# Editing a nanobody against a Shewanella helix-turn-helix protein

## The starting design and how it sits

The starting design is a 125-residue nanobody modelled against a helix-turn-helix domain-containing protein from Shewanella.

Target sequence: MQLHEKGRFRMAKAAAASGAKLLAMGRRLRQMTQEEVASAYGVNVKTYRRWEKGQSPVPYDDLCAICADIFALDLFNLRGLADAA

Starting nanobody: QVQLVETGGGLVQAGGSLRLSCAASGRTISTYVMAWFRQAPGTEREFVALITPKDFTLYADSVKGRFVISRDNDKNMAYLQMNSLKSEDTAIYYCGATDISKLNNPFSPSGYSYWGQGTQVTVSS

Structure prediction before any mutation:
Amino acid sequence: MQLHEKGRFRMAKAAAASGAKLLAMGRRLRQMTQEEVASAYGVNVKTYRRWEKGQSPVPYDDLCAICADIFALDLFNLRGLADAA
Amino acid sequence: QVQLVETGGGLVQAGGSLRLSCAASGRTISTYVMAWFRQAPGTEREFVALITPKDFTLYADSVKGRFVISRDNDKNMAYLQMNSLKSEDTAIYYCGATDISKLNNPFSPSGYSYWGQGTQVTVSS
């Protein structure tokens, strides 16, 4: 068997969940507005909105800091569920 | 202190439907994340669905499109509508709750402060 999961086609082989998806999911779990996240982190809200829409890739360090410091969510678990959602 | 009691489990044929209820008491659940987990024999308790105080929902991939989680804060209830049931859905279903301010690991049993005793769902072919 070429892969043990041949009977299932996961988007994860072609695409892992983006930083945009992780930001949106974490924000909604914490029930925050985009403005609230941007203000709490100290980034321009237009920049944050572009990150969340996938119009600009969120830098990895910013993604990690927002998830850890603003959302207080385990990034590994968030990434796993976002891939499955 | 929150107490949770699940009802609505039973035996159902594949393709059928069941609706589980989770009655909460002790405190209102208006600020709580409510979740359903399930455990089949010989497995770990696994995430099924969650709903936040403002009705944001997330589902495990295996149940997406078939199950619907909901809540009624006035009645202090959470629900799981299970449609198109499969034999793989056979498990004990548990209702879990945690205050949203304490949410850290929403997809693991360790992320929830309160649990019911569970209700058995059995799907026959």

Structures and outcomes alike are computed, with each effect judged by comparing predicted interfaces rather than by experiment. Numbering is sequential along each chain and follows no antibody scheme.

The nanobody's CDR2 covers the target's Met25, Arg28, Leu29 and Gln31. Its CDR3 reaches that same stretch, hydrogen-bonding to target Arg30, and extends across target Leu73, Asn77 and Leu81. From the framework, Phe47 rests on target Leu81, while Asp61 and Lys64 meet target Ala84 and Ala85.

Every edit is made in the nanobody. Each candidate is compared with the parent sequence, the best design up to that point.

## Thr52→Asp

Thr52→Asp in CDR2 is predicted to diminish binding. The threonine lies against target Leu29 and hydrogen-bonds to target Gln31, whereas the candidate cannot be placed reliably. Aspartate may fit poorly because it removes a methyl group and sets a charge beside a leucine.

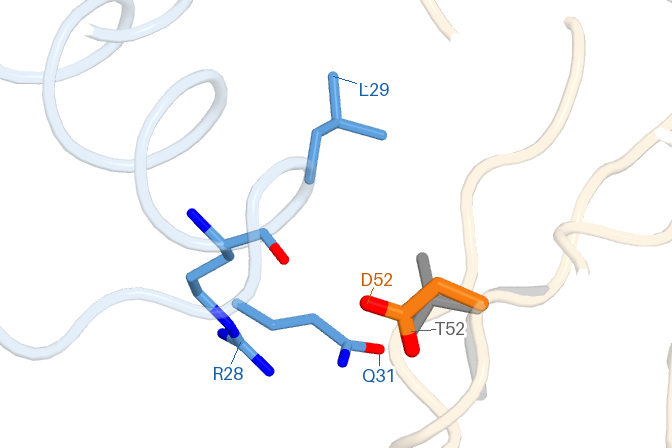
Thr52→Asp overlaid on the parent's pose near target Arg28, Leu29 and Gln31, with the old side chain gray, the new one orange and target residues blue. In every panel, a dashed line is a polar contact in that particular model; the text counts only contacts that most of the models share.

## Pro53→Ser, Asn105→Pro and Phe107→Pro

Together, Pro53→Ser, Asn105→Pro and Phe107→Pro diminish predicted binding. In the parent, Pro53 touches target Gln31, Asn105 hydrogen-bonds to target Asn77, and Phe107 covers target Asn77 and Leu81. The candidate's position is uncertain. New prolines could distort CDR3, but the edits cannot be judged separately.

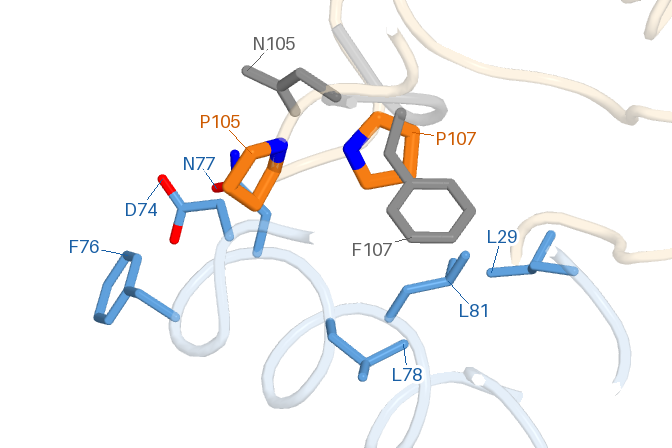
Asn105→Pro and Phe107→Pro overlaid on the parent's pose near target Asp74, Asn77 and Leu81.

## Phe107→Asn

Phe107→Asn in CDR3 is predicted to boost binding. The ring contacts target Asn77 and Leu81, and the asparagine retains only Leu81. Its neighbours gain, however: Asn104 hydrogen-bonds to the backbone of target Asp74, Asn105 rests on target Asn77, and Pro106 reaches target Leu81. The smaller side chain probably lets the loop settle against the helix. This candidate becomes the parent sequence.

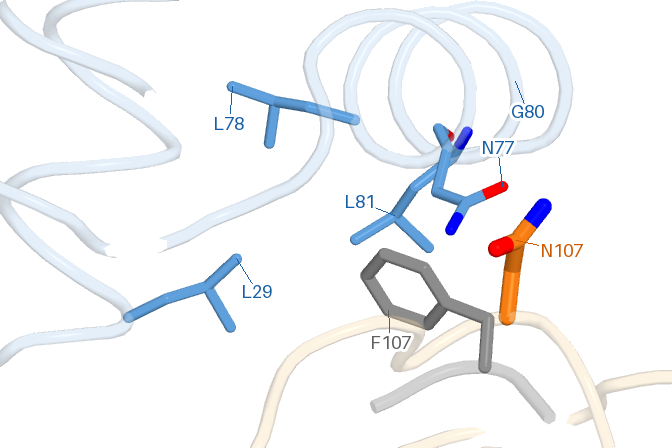
Phe107→Asn beside target Asn77, Gly80 and Leu81.

## Lys54→Gly

Predicted binding diminishes with Lys54→Gly in CDR2. The lysine leans on target Gln31 and hydrogen-bonds to it through its own backbone. With glycine, no dependable arrangement emerges. Glycine could in principle make the same bond, so lost side-chain contact or a looser loop is the likelier cause.

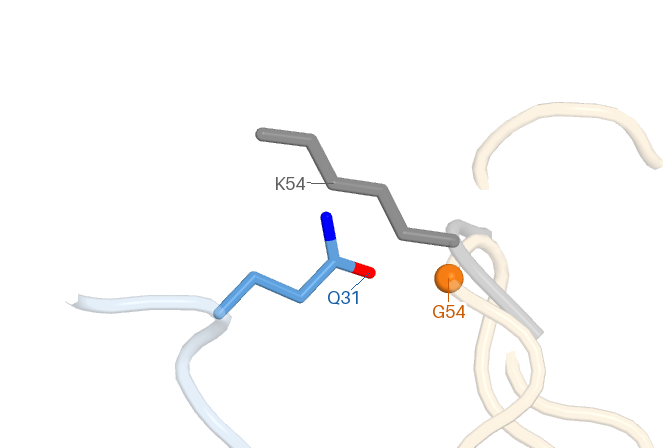
Lys54→Gly beside target Gln31.

## Leu50→Met, Phe56→Met and Asn107→Phe

The combination of Leu50→Met, Phe56→Met and Asn107→Phe is predicted to diminish binding greatly. The parent's Leu50 and Phe56 both lie on target Leu29, with Phe56 also on target Arg28 and Asn107 on target Leu81. The candidate has no well-defined placement. It reverses the earlier gain at position 107, though the flexible methionines may also contribute.

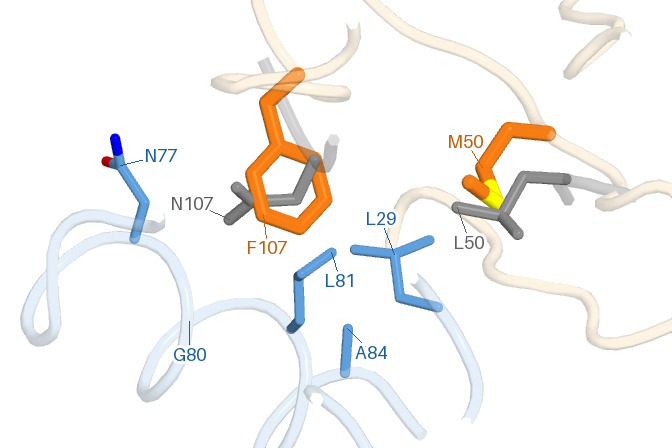
Leu50→Met and Asn107→Phe near target Leu29, Asn77 and Leu81.

## Ser101→Asp

Ser101→Asp in CDR3 is expected to diminish binding. Serine and aspartate both merely graze target Arg30, so the opposite charges form no evident salt bridge. Lys64 gains a hydrogen bond to the backbone of target Ala85, but Leu103 leaves target Leu29 and Asn104 loses its bond to target Asp74. The cost seems to come from a shift in the loop.

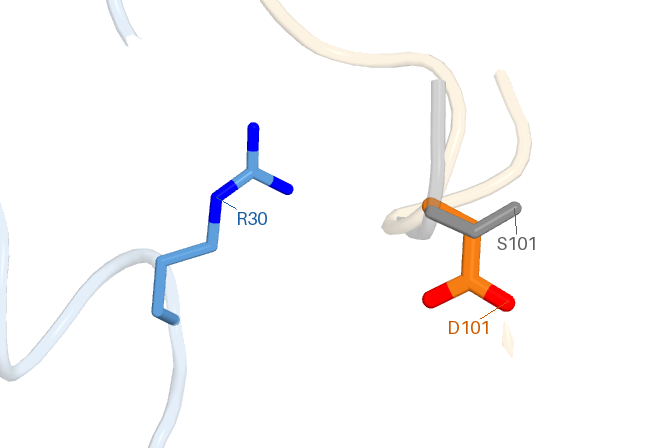
Ser101→Asp beside target Arg30.

## Pro53→Gln

With Pro53→Gln in CDR2, the prediction is for diminished binding. Proline sits against target Gln31, and although glutamine could offer hydrogen bonds there, the model finds no convincing complex. The proline ring may help hold the shape of this turn.

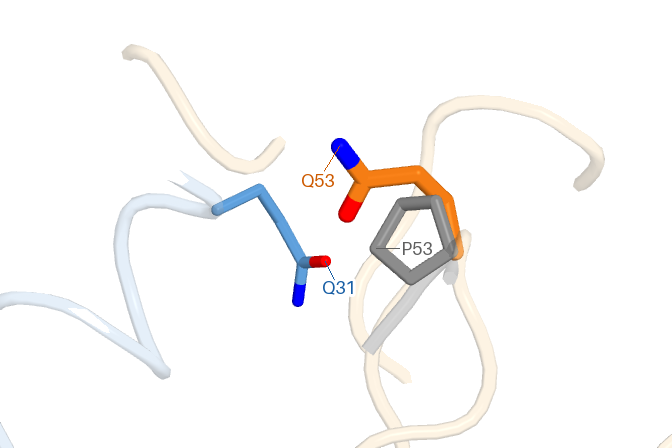
Pro53→Gln beside target Gln31.

## Thr52→Lys

Thr52→Lys sharply diminishes predicted binding. Threonine fits against target Leu29 and Gln31, hydrogen-bonding to the latter, while the lysine candidate's contacts cannot be established. Since both charges fare poorly here, the site appears to suit a compact, neutral side chain.

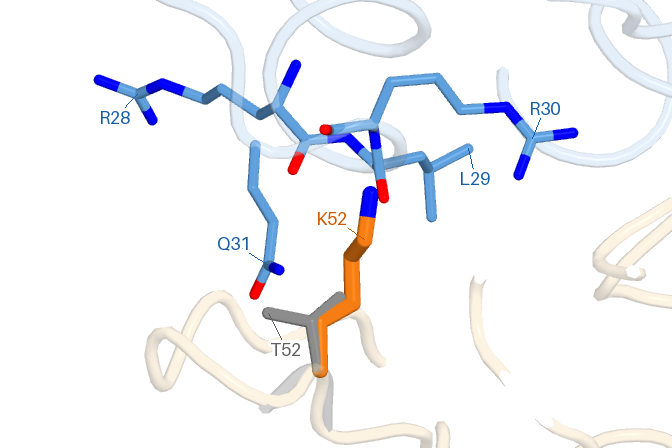
Thr52→Lys overlaid on the parent's pose near target Arg28, Leu29, Arg30 and Gln31.

## Pro53→His

Pro53→His is predicted to diminish binding. Whether histidine replaces proline's contact with target Gln31 is unknown, because the docking is uncertain. Like glutamine, it is larger, more polar and less restrictive of the backbone, and any of these differences could matter.

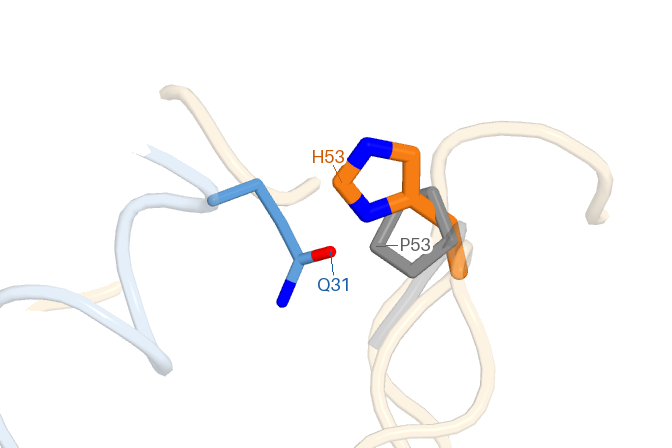
Pro53→His beside target Gln31.

## Asn105→Leu

Asn105→Leu in CDR3 gives a large predicted boost to binding. Asparagine rests on target Asn77, whereas leucine spans target Asp74 as well. Leu103 moves from target Leu29 to Leu73. Asn104 now hydrogen-bonds to the backbone of target Ala72, and its earlier bond to target Asp74 gives way to one between the two backbones.

Leucine plausibly covers the carbon portions of its polar neighbours and helps align CDR3 with the target loop. The edit joins Asn107 in the parent sequence.

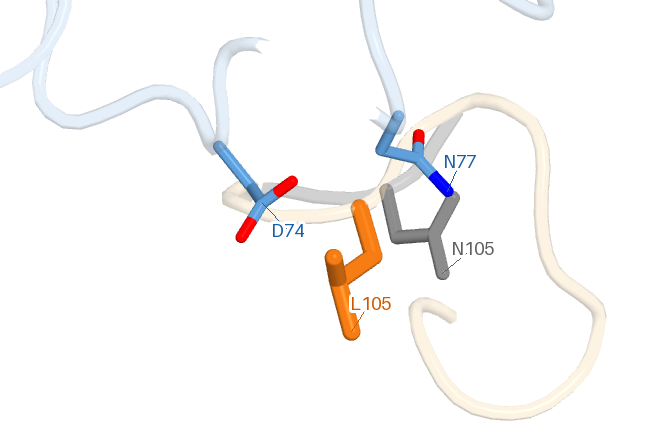
Asn105→Leu beside target Asp74 and Asn77.

## Lys54→Arg, Tyr59→Asn and Leu103→Gly

Predicted binding diminishes steeply under Lys54→Arg, Tyr59→Asn and Leu103→Gly. In the parent, Lys54 engages target Gln31, Tyr59 skims target Ala84 and Ala85, and Leu103 lies on target Leu73 with its backbone bonded to target Arg30. The candidate's orientation is unresolved. Removing the leucine side chain is a plausible cause, but it is not tested alone.

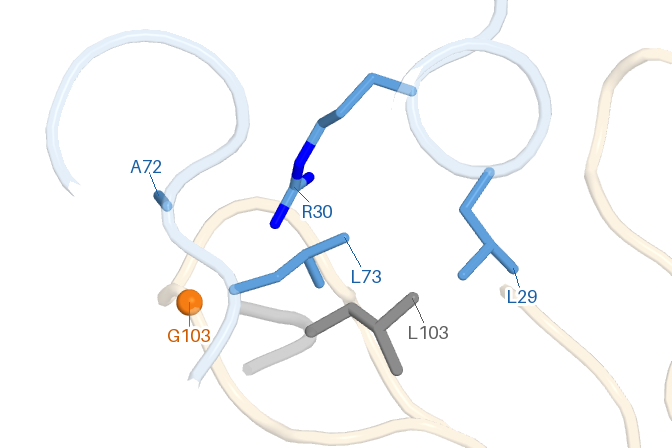
Leu103→Gly overlaid on the parent's pose near target Leu29, Arg30, Ala72 and Leu73.

## Phe56→Leu, Tyr59→Phe and Asn104→Asp

Phe56→Leu, Tyr59→Phe and Asn104→Asp are jointly predicted to diminish binding substantially, and no trustworthy complex results. The edits remove the ring over target Arg28 and Leu29, alter a marginal contact with target Ala84 and Ala85, and replace the amide bonded to the backbone of target Ala72. Aspartate cannot donate a side-chain hydrogen bond, which may explain part of the loss.

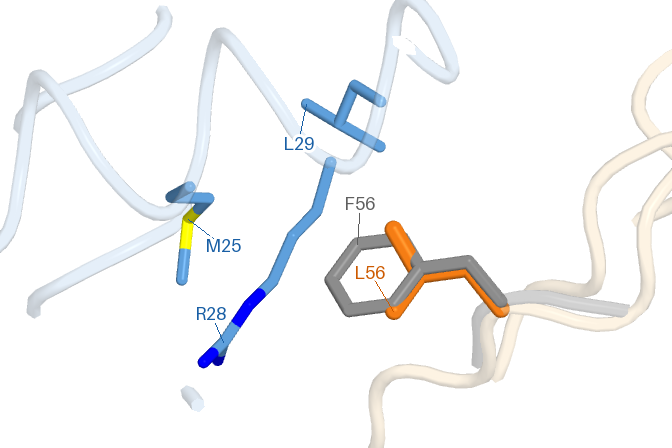
Phe56→Leu beside target Met25, Arg28 and Leu29.

## Phe56→Met, Leu58→Trp and Leu105→Thr

For Phe56→Met, Leu58→Trp and Leu105→Thr, the model predicts greatly diminished binding and gives no secure placement. The parent's Phe56 covers target Arg28 and Leu29, Leu58 nestles among target Met25, Leu29 and Leu81, and Leu105 spans target Asp74 and Asn77. Tryptophan may crowd the hydrophobic patch while the other edits reduce coverage, but their shares are unknown.

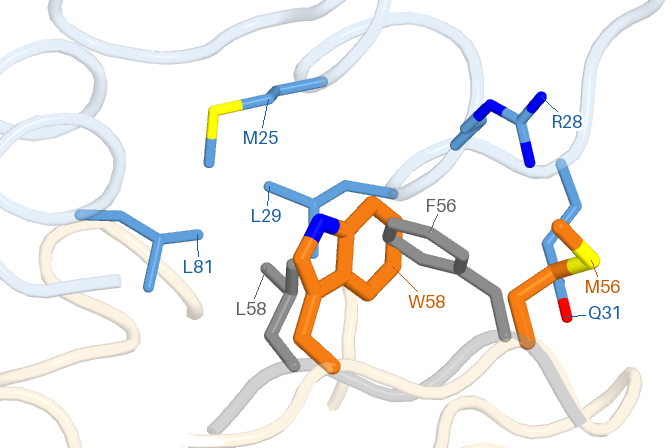
Phe56→Met and Leu58→Trp near target Met25, Arg28, Leu29 and Leu81.

## Leu58→Ile, Tyr59→Ser and Ser101→Arg

Leu58→Ile, Tyr59→Ser and Ser101→Arg together are predicted to boost binding. Isoleucine keeps leucine's contacts with target Met25, Leu29 and Leu81. Position 59 still only brushes target Ala84 and Ala85, as position 101 does target Arg30, and Thr52 stops packing against target Gln31. These contacts do not explain the gain, and no single edit can take the credit. All three enter the parent sequence.

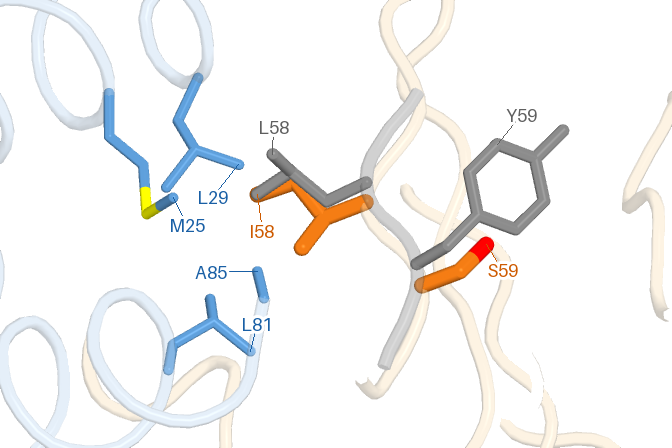
Leu58→Ile and Tyr59→Ser near target Met25, Leu29, Leu81 and Ala85.

## Leu50→Phe, Asn104→Lys and Ser108→Gly

Combining Leu50→Phe, Asn104→Lys and Ser108→Gly strongly diminishes predicted binding. Phe50 adds target Leu81 to its Leu29 contact, but Phe47 loses target Leu81, and Thr52 and Ile58 lose target Leu29. Lys104 keeps a bond to the backbone of target Ala72, yet loses the pairing with target Asp74 and brings positive charge near target Arg30. Gly108 gives up serine's hydrogen bond to target Asn77.

New contacts from Lys64 to target Ala85 and from Pro106 to target Leu29 evidently do not compensate.

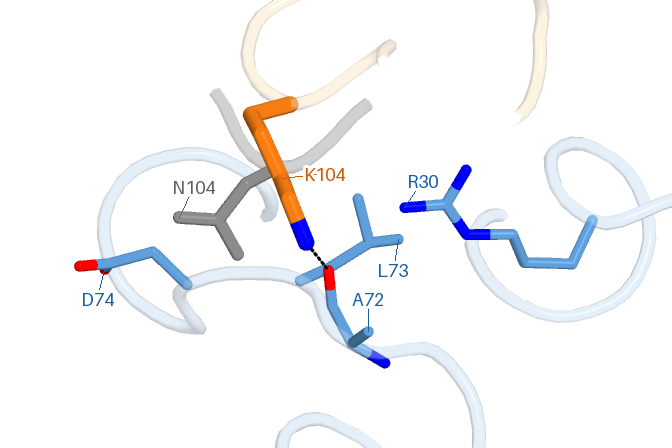
Asn104→Lys near target Arg30, Ala72, Leu73 and Asp74.

## Leu50→Phe

On its own, Leu50→Phe in CDR2 is also predicted to diminish binding greatly. The ring again touches target Leu29 and Leu81, where leucine touches only Leu29. Again Phe47 loses target Leu81 and both Thr52 and Ile58 lose target Leu29, although Ile58 picks up target Ala85. The larger side chain appears to prop its neighbours off the surface, which could account for much of the preceding result.

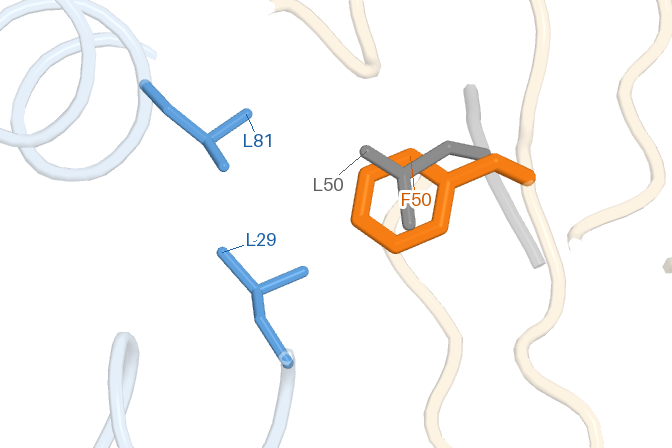
Leu50→Phe beside target Leu29 and Leu81.

## Asn107→Trp

A large predicted loss of binding follows Asn107→Trp. In this parent, asparagine lies against target Asn77 and Leu81 and bonds to Asn77 through its backbone. The tryptophan candidate cannot be positioned with confidence. Together with the earlier gain on removing phenylalanine, this suggests there is little room for an aromatic ring against the helix.

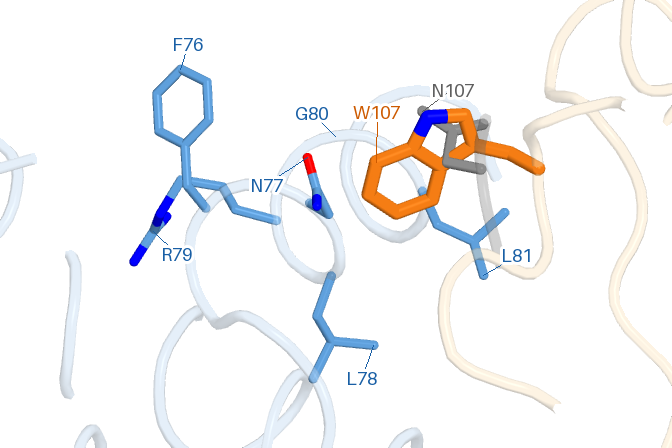
Asn107→Trp beside target Asn77, Gly80 and Leu81.

## Phe56→Asn, Leu105→Val and Pro106→Phe

Phe56→Asn, Leu105→Val and Pro106→Phe are predicted to diminish binding markedly. Asn56 stays on target Arg28 and bonds to its backbone, but abandons target Leu29. Val105 reaches target Asn77 without Asp74. Phe106 keeps target Leu81 while exchanging Leu73 for Leu29 and Leu78.

Thr52 regains packing on target Gln31, but Leu103 leaves target Leu73, and Asn104 and Asn107 lose their bonds to target Ala72 and Asn77, respectively. CDR3 seems to be displaced, though the responsible edit is not isolated.

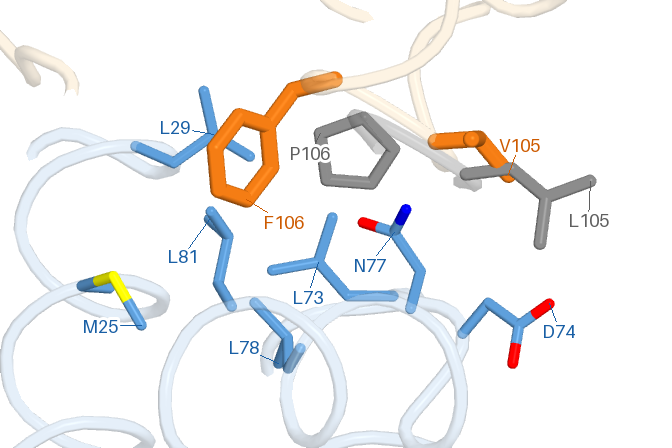
Leu105→Val and Pro106→Phe near target Leu29, Leu73, Asp74, Asn77, Leu78 and Leu81.

## The final design

The best design carries Leu58→Ile, Tyr59→Ser, Ser101→Arg, Asn105→Leu and Phe107→Asn. It is predicted to bind far better than the starting nanobody, and its interface is modelled with confidence.

Final nanobody: QVQLVETGGGLVQAGGSLRLSCAASGRTISTYVMAWFRQAPGTEREFVALITPKDFTISADSVKGRFVISRDNDKNMAYLQMNSLKSEDTAIYYCGATDIRKLNLPNSPSGYSYWGQGTQVTVSS

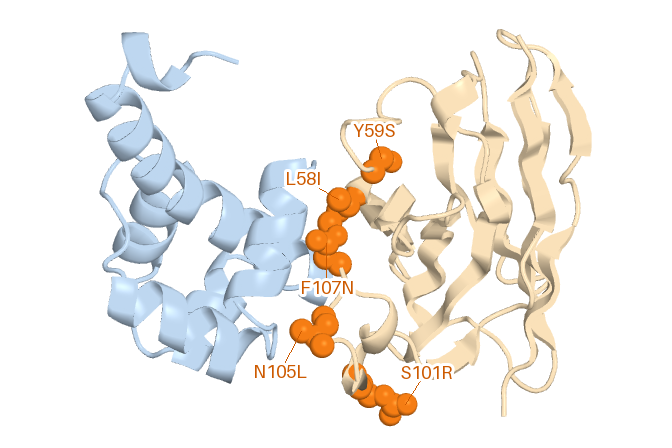
The whole final complex, with the target pale blue, the nanobody pale orange and side chains that differ from the start as orange spheres.

## What the target wants from a binder

The predictions favor close-fitting hydrophobic cover over the target's Met25, Leu29 and Leu81, supplied by the nanobody's Phe47, Leu50, Phe56, Ile58 and Pro106. Around target Gln31, they favor keeping the compact, neutral Thr52, the rigid Pro53 and the side chain of Lys54.

In CDR3, the clearest preferences are leucine at position 105, across target Asp74 and Asn77, and a small residue such as asparagine at 107. The favored arrangement also has the backbones of Ile100 and Leu103 bonded to target Arg30, Leu103 on target Leu73, Asn104 bonded to target Ala72 and Asp74, and Ser108 bonded to target Asn77. Support for these residues, and for Phe56, Ile58 and Pro106, comes from contacts and combined edits only.

The predictions disfavor aromatic bulk at nanobody positions 50 and 107, charge at 52, glutamine or histidine at 53, glycine at 54 and aspartate at 101. On this surface, they favor side chains that let their neighbours sit close over larger ones that gain contacts at those neighbours' expense.